The target is a bacterial SinR family protein.

Target sequence: MGALLITYDLNKPGQNYEALYDKIKGLGSSWWHYLDSTWIVDTHLSPADTREQLRTVLDASDSLLILNITNDASDGWLEQDAWNWIKEHV

Starting nanobody, numbered sequentially along its chain: EVQLVESGGGVVQPGGSLRLSCAASGFTISSYNMYWYRQAAGIERELIAYILRDGSTIYVDSVKGRFTISRDNSENTMYLQMNSLRAEDTGLYYCARNNDDSPFPRGHYKIEYHWGQGTLVTVSS

Predicted structure:
Amino acid sequence: MGALLITYDLNKPGQNYEALYDKIKGLGSSWWHYLDSTWIVDTHLSPADTREQLRTVLDASDSLLILNITNDASDGWLEQDAWNWIKEHV
Amino acid sequence: EVQLVESGGGVVQPGGSLRLSCAASGFTISSYNMYWYRQAAGIERELIAYILRDGSTIYVDSVKGRFTISRDNSENTMYLQMNSLRAEDTGLYYCARNNDDSPFPRGHYKIEYHWGQGTLVTVSS
């Protein structure tokens, strides 16, 4: 089990993102979405496998980055519930 | 009432095959993400394969190329075809359904599962 940070830049604002969100929510056992275009998921998937799953809900003009952040240090300005999850899962 | 009933476990030699079934009742299987987990003695349950509601299949590296997940929507049943079995595949195999009660697009969520009872697979020479 590890933590993947998933971040994207979608070229067509106002698209229905429901399919994308639904796909991300299904990739692991827990998810985190406190920033508009950034998720963290608790999953066994590799970044490559995750990219392949997301290919079906993104188009060729979109940008996608996936980083394995398991056990990585973090800092920033987020609400406490967001930090509590990061402390438990990352 | 949501119920998941696994079957098809048994004793098999290394290199052998088994097909597990997960019969679902109380819900429509194609409306949910469905999962196979396994648990060896003294170890936490580990995810091995899943099929998302859109039909996409996902496998962990240790079973890729050997296991195939599928579902039959007319029988409301999920399957796991296990080929080229190894001793480390020994364990209790569970099917699971995610709960779909995450109404929020923001925040965090731990997916809760509805679990079956498990079916035992023993791979021994």
């Amino acid at each position: 089990m590890g933590a993947l940070l998933i971040t994207y830049d979608l070229n067509k604002p106002g698209q229905n993102y429901e399919a994308l969100y639904d796909k991300i929510k299904g990739l692991g056992s827990s998810w985190w979405h406190y920033l508009d275009s950034t998720w963290i998921v608790d999953t066994h998937l590799s970044p490559a496998d995750t990219r392949e799953q997301l290919r079906t809900v993104l188009d060729a003009s979109d940008s996608l980055l996936i980083l394995n952040i398991t056990n990585d240090a973090s800092d920033g300005w987020l609400e406490q519930d967001a930090w509590n999850w990061i402390k438990e899962h990352v | 009432e949501v119920q998941l009933v696994e079957s098809g476990g048994g004793v098999v030699q290394p290199g052998g095959s088994l097909r597990l079934s997960c019969a679902a009742s109380g819900f429509t299987i194609s409306s949910y993400n469905m999962y196979w987990y396994r648990q060896a003695a003294g170890i936490e349950r580990e995810l091995i394969a899943y099929i998302l509601r859109d039909g996409s299949t996902i496998y962990v590296d240790s079973v890729k190329g050997r296991f195939t997940i599928s579902r039959d929507n007319s029988e409301n049943t999920m399957y796991l075809q296990m080929n080229s079995l190894r001793a480390e595949d020994t364990g209790l195999y569970y099917c699971a359904r995610n709960n779909d009660d995450s109404p929020f697009p923001r925040g965090h969520y731990k997916i809760e599962y509805h679990w079956g009872q498990g079916t035992l697979v023993t791979v021994s020479s």

All structures and binding outcomes here are computational predictions, and none has been measured.

Introduce Tyr50Val/Arg106Phe into the starting nanobody and what you get is a large decline in predicted binding. Beforehand, Tyr50 in CDR2 lies against target Leu27 and Leu45 and hydrogen-bonds to the Leu27 backbone. Arg106 in CDR3 rests on target Tyr34 and Leu35, bonds to the Tyr34 backbone and forms a salt bridge with Asp36. Neither new side chain can make those polar contacts, but the design has no reliable modelled pose and the loss cannot be assigned to either mutation. The start remains the running best.

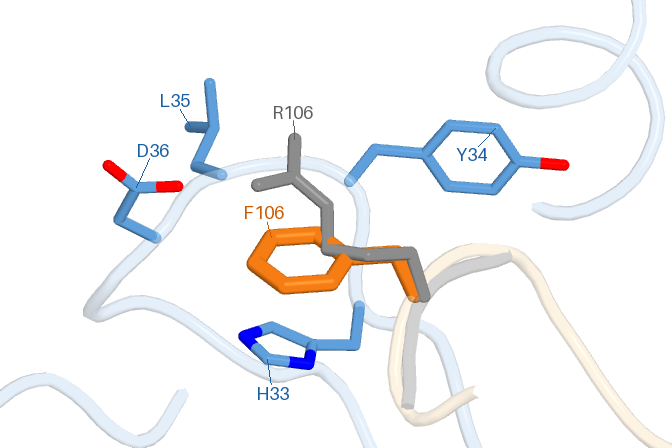
Arg106Phe beside target His33, Tyr34, Leu35 and Asp36, with the old side chain gray, the new one orange and target residues blue. Each close-up shows one of several predicted models, with close polar atoms joined by dashes; the text counts only contacts that most of the models share.

So, the Ile58Ser design versus the running best: the variant is predicted to bind far more weakly. Ile58 in CDR2 sits against target Leu45 and Gln53, and with serine there the binder cannot be placed with confidence. A small polar side chain probably gives up nonpolar contact that this patch needs.

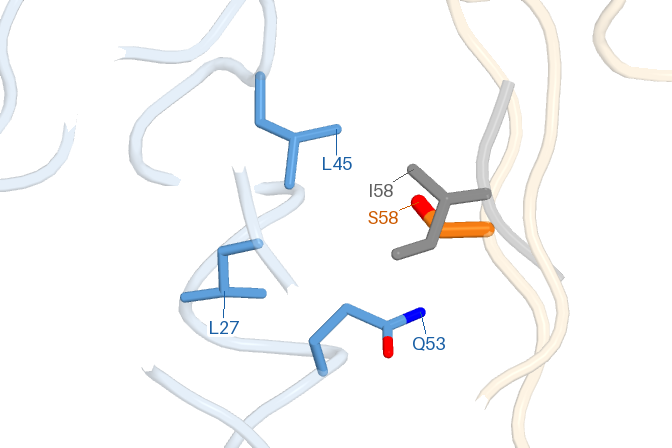
Ile58Ser with target Leu27, Leu45 and Gln53.

What Lys110Thr produces is tighter predicted binding. Lys110 in CDR3 only grazes target Ser29 and Ser30, whereas threonine fits against Ser30 and hydrogen-bonds to it. A short hydroxyl-bearing side chain seems better matched to this target strand than a long, flexible cation. Elsewhere, binder Ser102 gains contact with target Trp31, and framework Leu47 loses contact with target His44. This design becomes the running best.

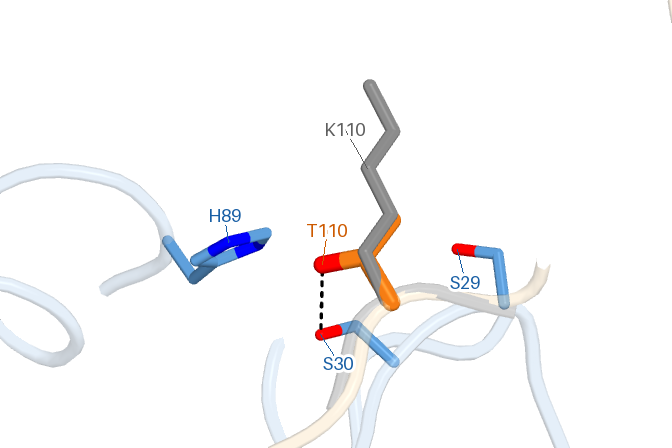
Lys110Thr with target Ser29, Ser30 and His89.

With Thr57Ile/Asp101Glu in place, predicted binding stays about level. In this model, CDR2 position 57 only brushes target Gln53 with either side chain. Asp101 in CDR3 lies near the like charge of target Asp22, while glutamate finds no consistent partner. Any relief of that repulsion brings no net gain to the pair, and neither mutation is kept.

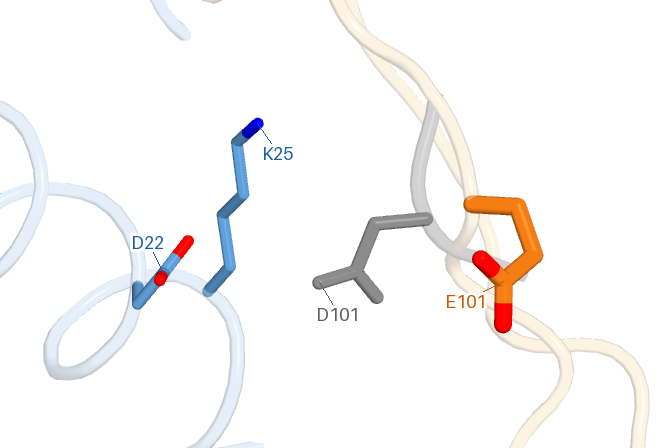
Asp101Glu with target Asp22 and Lys25.

Introduce Asp54Glu/His108Tyr and the prediction is a decline in binding. Glutamate at CDR2 position 54 preserves the salt bridge to target Lys23, and tyrosine at CDR3 position 108 lies against target Tyr34 and Trp85 as histidine does. Binder Leu47 regains target His44, and binder Asp101 is no longer close to target Asp22. These contacts do not explain the decline, and both mutations are dropped.

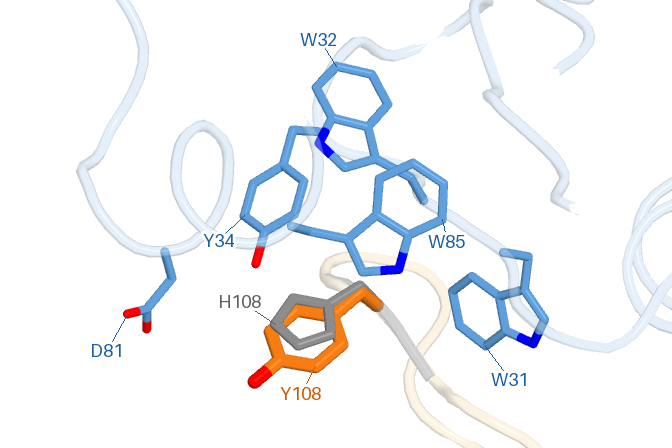
His108Tyr with target Trp31, Trp32, Tyr34, Asp81 and Trp85.

Ser102Asp versus the running best: the two are predicted to bind about the same. Ser102 in CDR3 contacts target Trp31 and hydrogen-bonds through its backbone to target Lys25, while aspartate only skims both. Meanwhile binder Leu47 recovers its contact with target His44, and binder Asp101 no longer sits near target Asp22. The gains and losses may cancel. Serine stays.

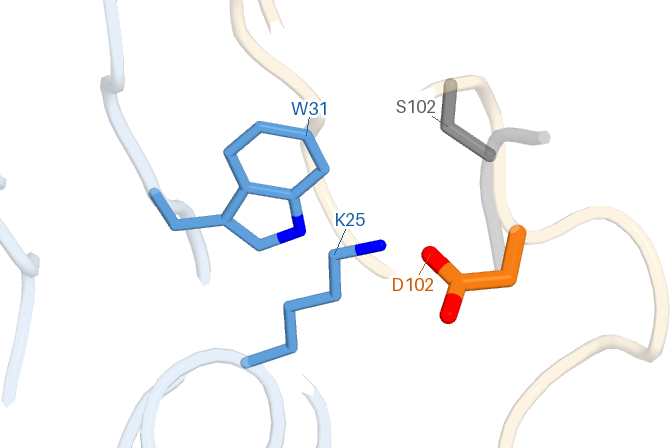
Ser102Asp with target Lys25 and Trp31.

What Ile58Asn/Ile111Leu produces is much weaker predicted binding, with no dependable pose. Asparagine puts a polar amide where Ile58 meets target Leu45 and Gln53. Ile111 in CDR3 lies against target Ser29 and pairs with it backbone to backbone, which leucine could in principle also do. The earlier serine result makes position 58 the likelier cause, though this design does not separate the two. Neither is carried forward.

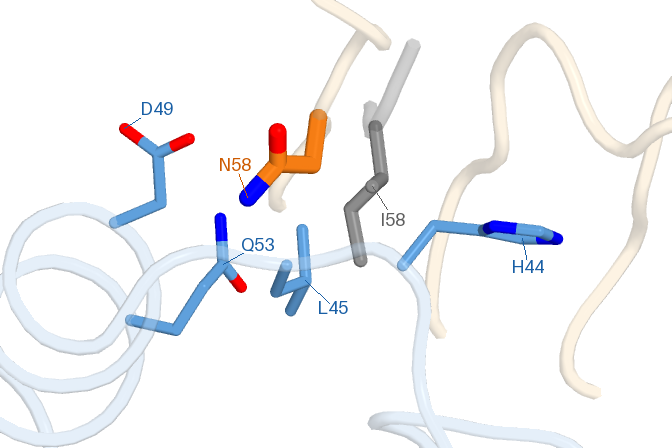
Ile58Asn with target His44, Leu45, Asp49 and Gln53.

With Ser56Gln in place, predicted binding falls steeply. Ser56 in CDR2 hydrogen-bonds to target Lys23, which also pairs with binder Asp54. Glutamine can form hydrogen bonds too, but its extra length may not fit at such close range. The variant gives no trustworthy pose in which to check this, and serine is retained.

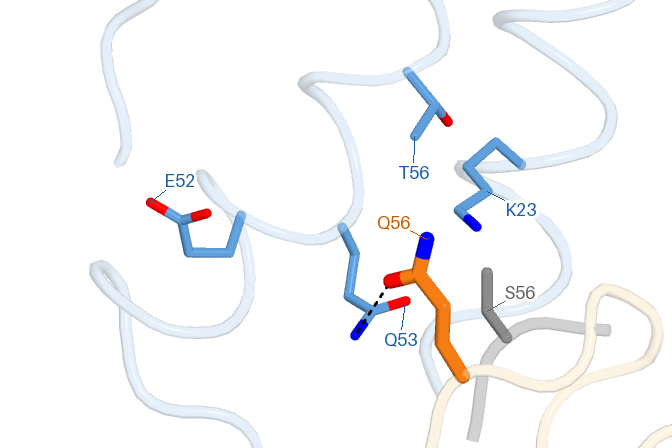
Ser56Gln with target Lys23, Glu52, Gln53 and Thr56.

Introduce Leu52Val and what you get is a large drop in computed binding. Leu52 in CDR2 lies across Lys23 and Gly26 of a target helix, where glycine's lack of a side chain leaves room for a close approach. Valine is shorter and branches nearer the backbone, so it plausibly cannot reach that surface. No convincing complex is modelled, and leucine stays.

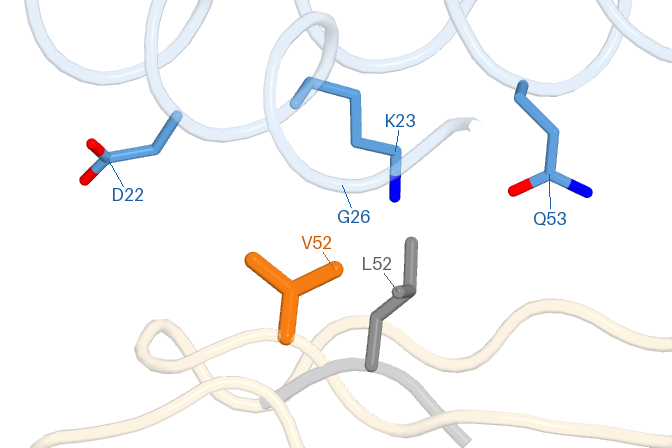
Leu52Val with target Asp22, Lys23, Gly26 and Gln53.

So, Leu52Asn/Ile58Leu versus the running best: the variant is expected to bind far more weakly. Asparagine is close to leucine in shape but brings a polar end to the contact with target Lys23 and Gly26, while Leu58 changes the branching next to target Leu45 and Gln53. With two CDR2 contacts altered and the pose uncertain, either mutation could contribute. The design is set aside.

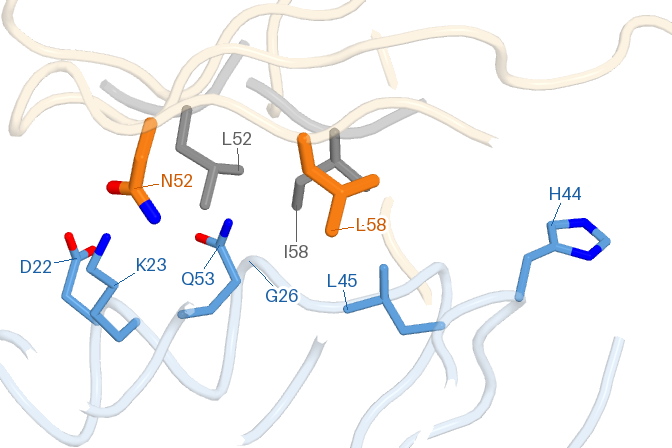
Leu52Asn/Ile58Leu with target Asp22, Lys23, Gly26, His44, Leu45 and Gln53.

What Tyr109His/Tyr113Phe produces is weaker predicted binding. Histidine at CDR3 position 109 keeps tyrosine's backbone hydrogen bonds to target Ser30 and Trp31 and still leans on Trp31. Binder Tyr113 has only a glancing contact with target Ser29, and phenylalanine holds none steadily. The smaller ring at 109 may cover the tryptophan less well, but the contacts do not settle the cause. Both tyrosines remain.

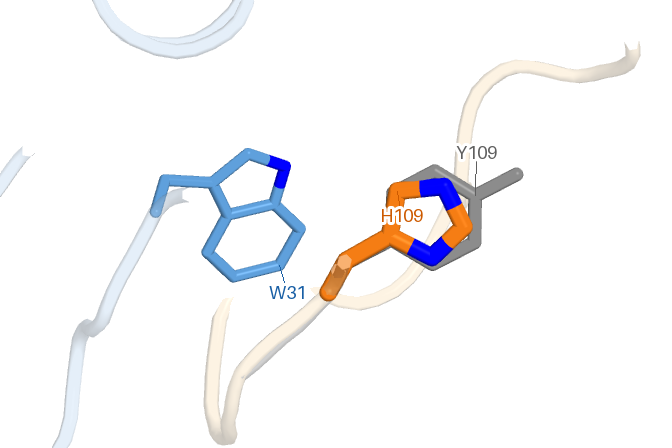
Tyr109His with target Trp31.

With Ser56Asn/Thr110Glu in place, modelled binding falls. Asn56 loses the hydrogen bond to target Lys23 and makes only marginal contact with it and with target Thr56. Glu110 hydrogen-bonds to target Ser30 and His89, but lacks threonine's close fit against Ser30 and brings its negative charge near target Glu88. Binder Leu52 also loses contact with target Gly26. These costs appear to outweigh the new bond, and the running best is unchanged.

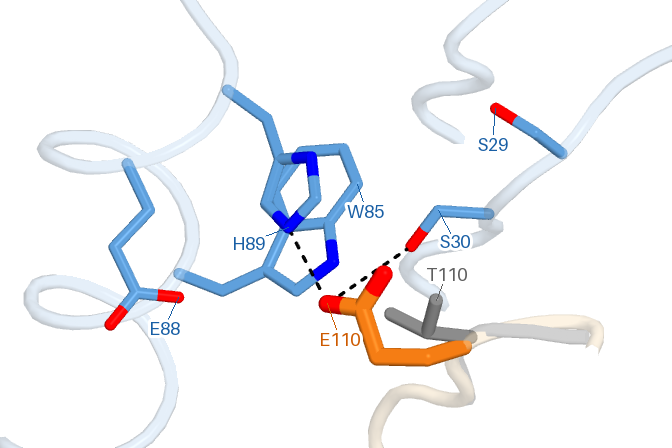
Thr110Glu with target Ser29, Ser30, Trp85, Glu88 and His89.

Introduce Ile58Leu alone and you get a decline in predicted binding. Leucine still meets target Leu45 and Gln53, so the difference presumably lies in how well each shape fits. The loss is milder than with serine, consistent with a need for nonpolar bulk. It is also milder than with Leu52Asn/Ile58Leu, which suggests that Asn52 adds a cost of its own. Isoleucine stays.

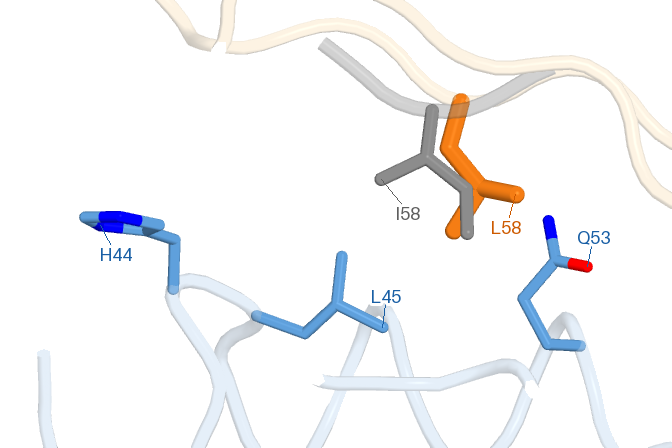
Ile58Leu with target His44, Leu45 and Gln53.

Tyr109Ile versus the running best: the variant is computed to bind far more weakly, and its position on the target is unresolved. Tyr109 lies against target Trp31 while its backbone bonds to Ser30 and Trp31. Isoleucine offers the same backbone groups and is hydrophobic, so its thick, branched shape may be a poor substitute for a flat ring here. It is not kept.

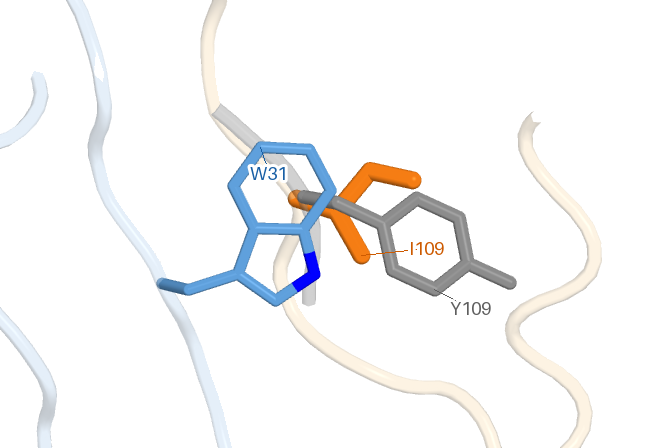
Tyr109Ile with target Trp31.

What Pro105His produces is stronger predicted binding. In the running best, Pro105 in CDR3 contributes a backbone hydrogen bond to target His33. Histidine keeps that bond and adds contact with target Tyr21. Nearby, binder Phe104 gains a backbone hydrogen bond to target Lys25, while binder Ser102 loses contact with target Trp31. The aromatic ring may help, as may freeing the loop from proline's constraint. This design, which also carries Thr110, becomes the running best.

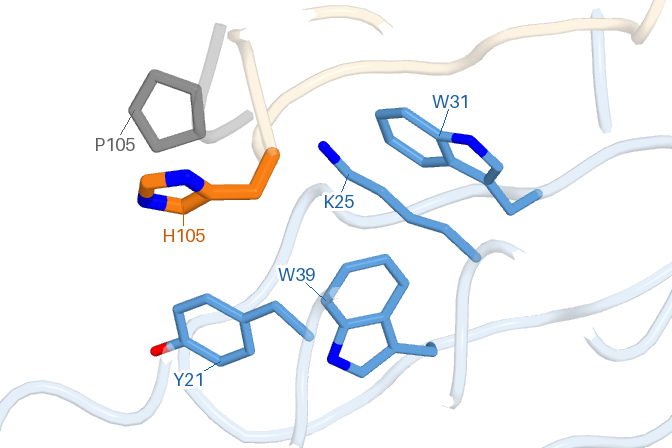
Pro105His with target Tyr21, Lys25, Trp31 and Trp39.

With Phe104Tyr/Tyr109Asp in place, predicted binding falls. Tyr104 keeps the backbone bond to target Lys25, and Asp109 keeps both the backbone bonds to the target strand and the contact with Trp31. Binder His105 gains a hydrogen bond to target Lys25, while binder Thr110 loses its close fit against target Ser30. A small carboxylate is probably a poorer neighbour for tryptophan than a ring is, but either mutation could be responsible. Both are dropped.

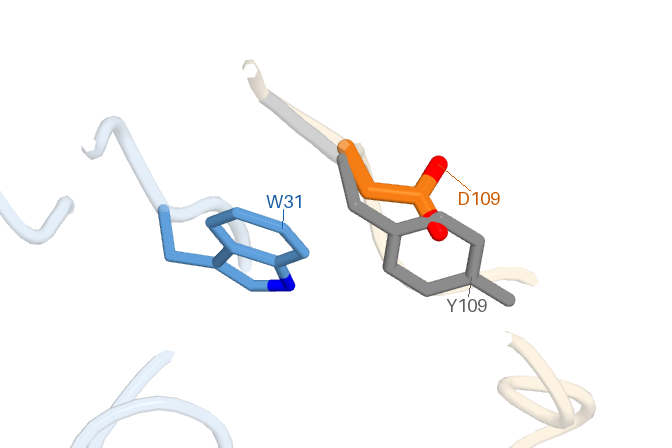
Tyr109Asp with target Trp31.

Introduce Arg106Met/Ile111Pro and what you get is an improvement in predicted binding, although both positions lose contacts. Arg106 lies against target His33 and Leu35, bonds to the Tyr34 backbone and pairs with Asp36, whereas methionine only grazes target Trp31 and His33. Proline has no backbone NH, and position 111 loses its hydrogen bond to target Ser29, retaining just a light touch on Ser29 and Ser30.

The gains appear elsewhere. Binder Asp100 forms a salt bridge with target Lys25, binder His105 adds a hydrogen bond to target His33, and binder Tyr50 regains contact with target Leu45. CDR3 may be settling into a more favorable arrangement, though neither mutation can be credited alone. The pair joins the running best.

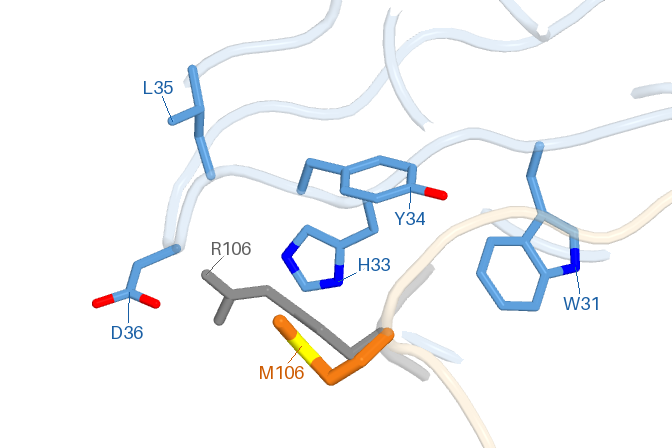
Arg106Met with target Trp31, His33, Tyr34, Leu35 and Asp36.

So, Phe104Tyr alone versus the running best: the variant is predicted to bind far more weakly. Phe104 now rests against target Trp31 as well as bonding through its backbone to Lys25. The added hydroxyl may not fit this arrangement, but there is no reliable pose to confirm it. Tyr104 is accommodated in the earlier, weakened design with Asp109, so the size of its cost may depend on the surrounding loop. Phenylalanine stays.

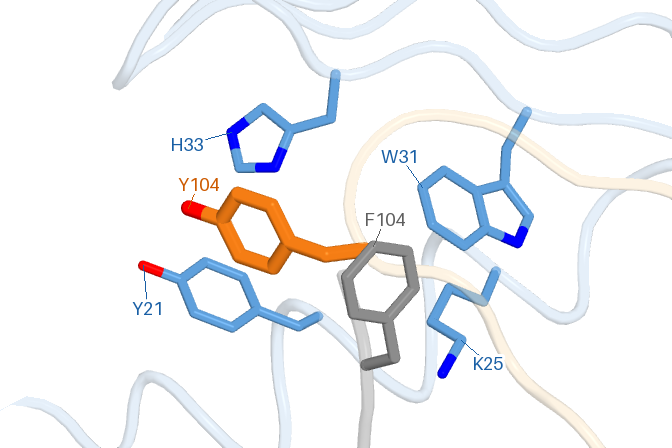
Phe104Tyr laid onto the earlier design's pose, with target Tyr21, Lys25, Trp31 and His33.

The best design overall is Pro105His/Arg106Met/Lys110Thr/Ile111Pro. Its interface is modelled with confidence, and it is predicted to bind far better than the start.

Final sequence: EVQLVESGGGVVQPGGSLRLSCAASGFTISSYNMYWYRQAAGIERELIAYILRDGSTIYVDSVKGRFTISRDNSENTMYLQMNSLRAEDTGLYYCARNNDDSPFHMGHYTPEYHWGQGTLVTVSS

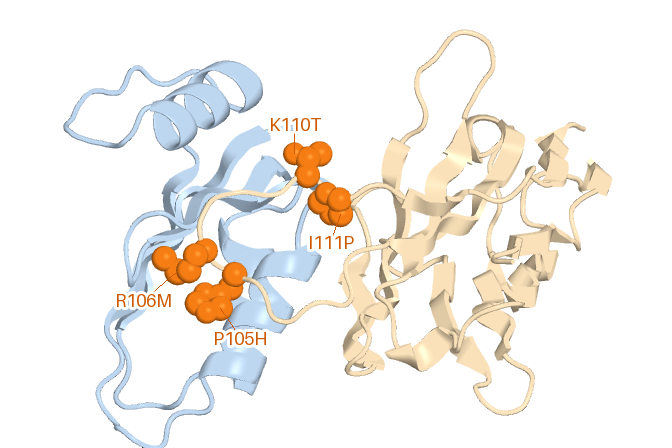
The whole final complex, with the target pale blue, the binder pale orange and the side chains that differ from the start as orange spheres.

The predictions favor a binder that keeps its original CDR2 contacts. That means leucine at 52 over target Gly26, isoleucine at 58 against target Leu45 and Gln53, and a small hydrogen-bonding serine at 56 beside target Lys23. Around them, binder Tyr50 covers target Leu27 and Leu45, and binder Arg53, Asp54 and framework Lys64 pair with target Asp22, Lys23 and Asp49 respectively, although none of these four is tested alone.

In CDR3, the predictions favor backbone pairing from binder Gly107 and Tyr109 to target His33 and Trp31, with rings set against the target's aromatics. Binder Phe104 and Tyr109 meet target Trp31, binder His105 meets target Tyr21 and Trp39, and binder His108 meets target Trp32, Tyr34 and Trp85. A short polar threonine at 110 suits target Ser30, and an acid at 100 pairs with target Lys25. Binder Met106 and Pro111 are favored as a pair despite making little contact, so the salt bridge to target Asp36 appears dispensable.

The changes to avoid, on these predictions, are shorter or polar side chains at binder positions 52 and 58, a longer one at 56, a hydroxyl on the ring at 104 and loss of the ring at 109. Even swaps as conservative as Leu52Val and Ile58Leu are expected to weaken binding, which suggests that side-chain shape matters here alongside chemical class.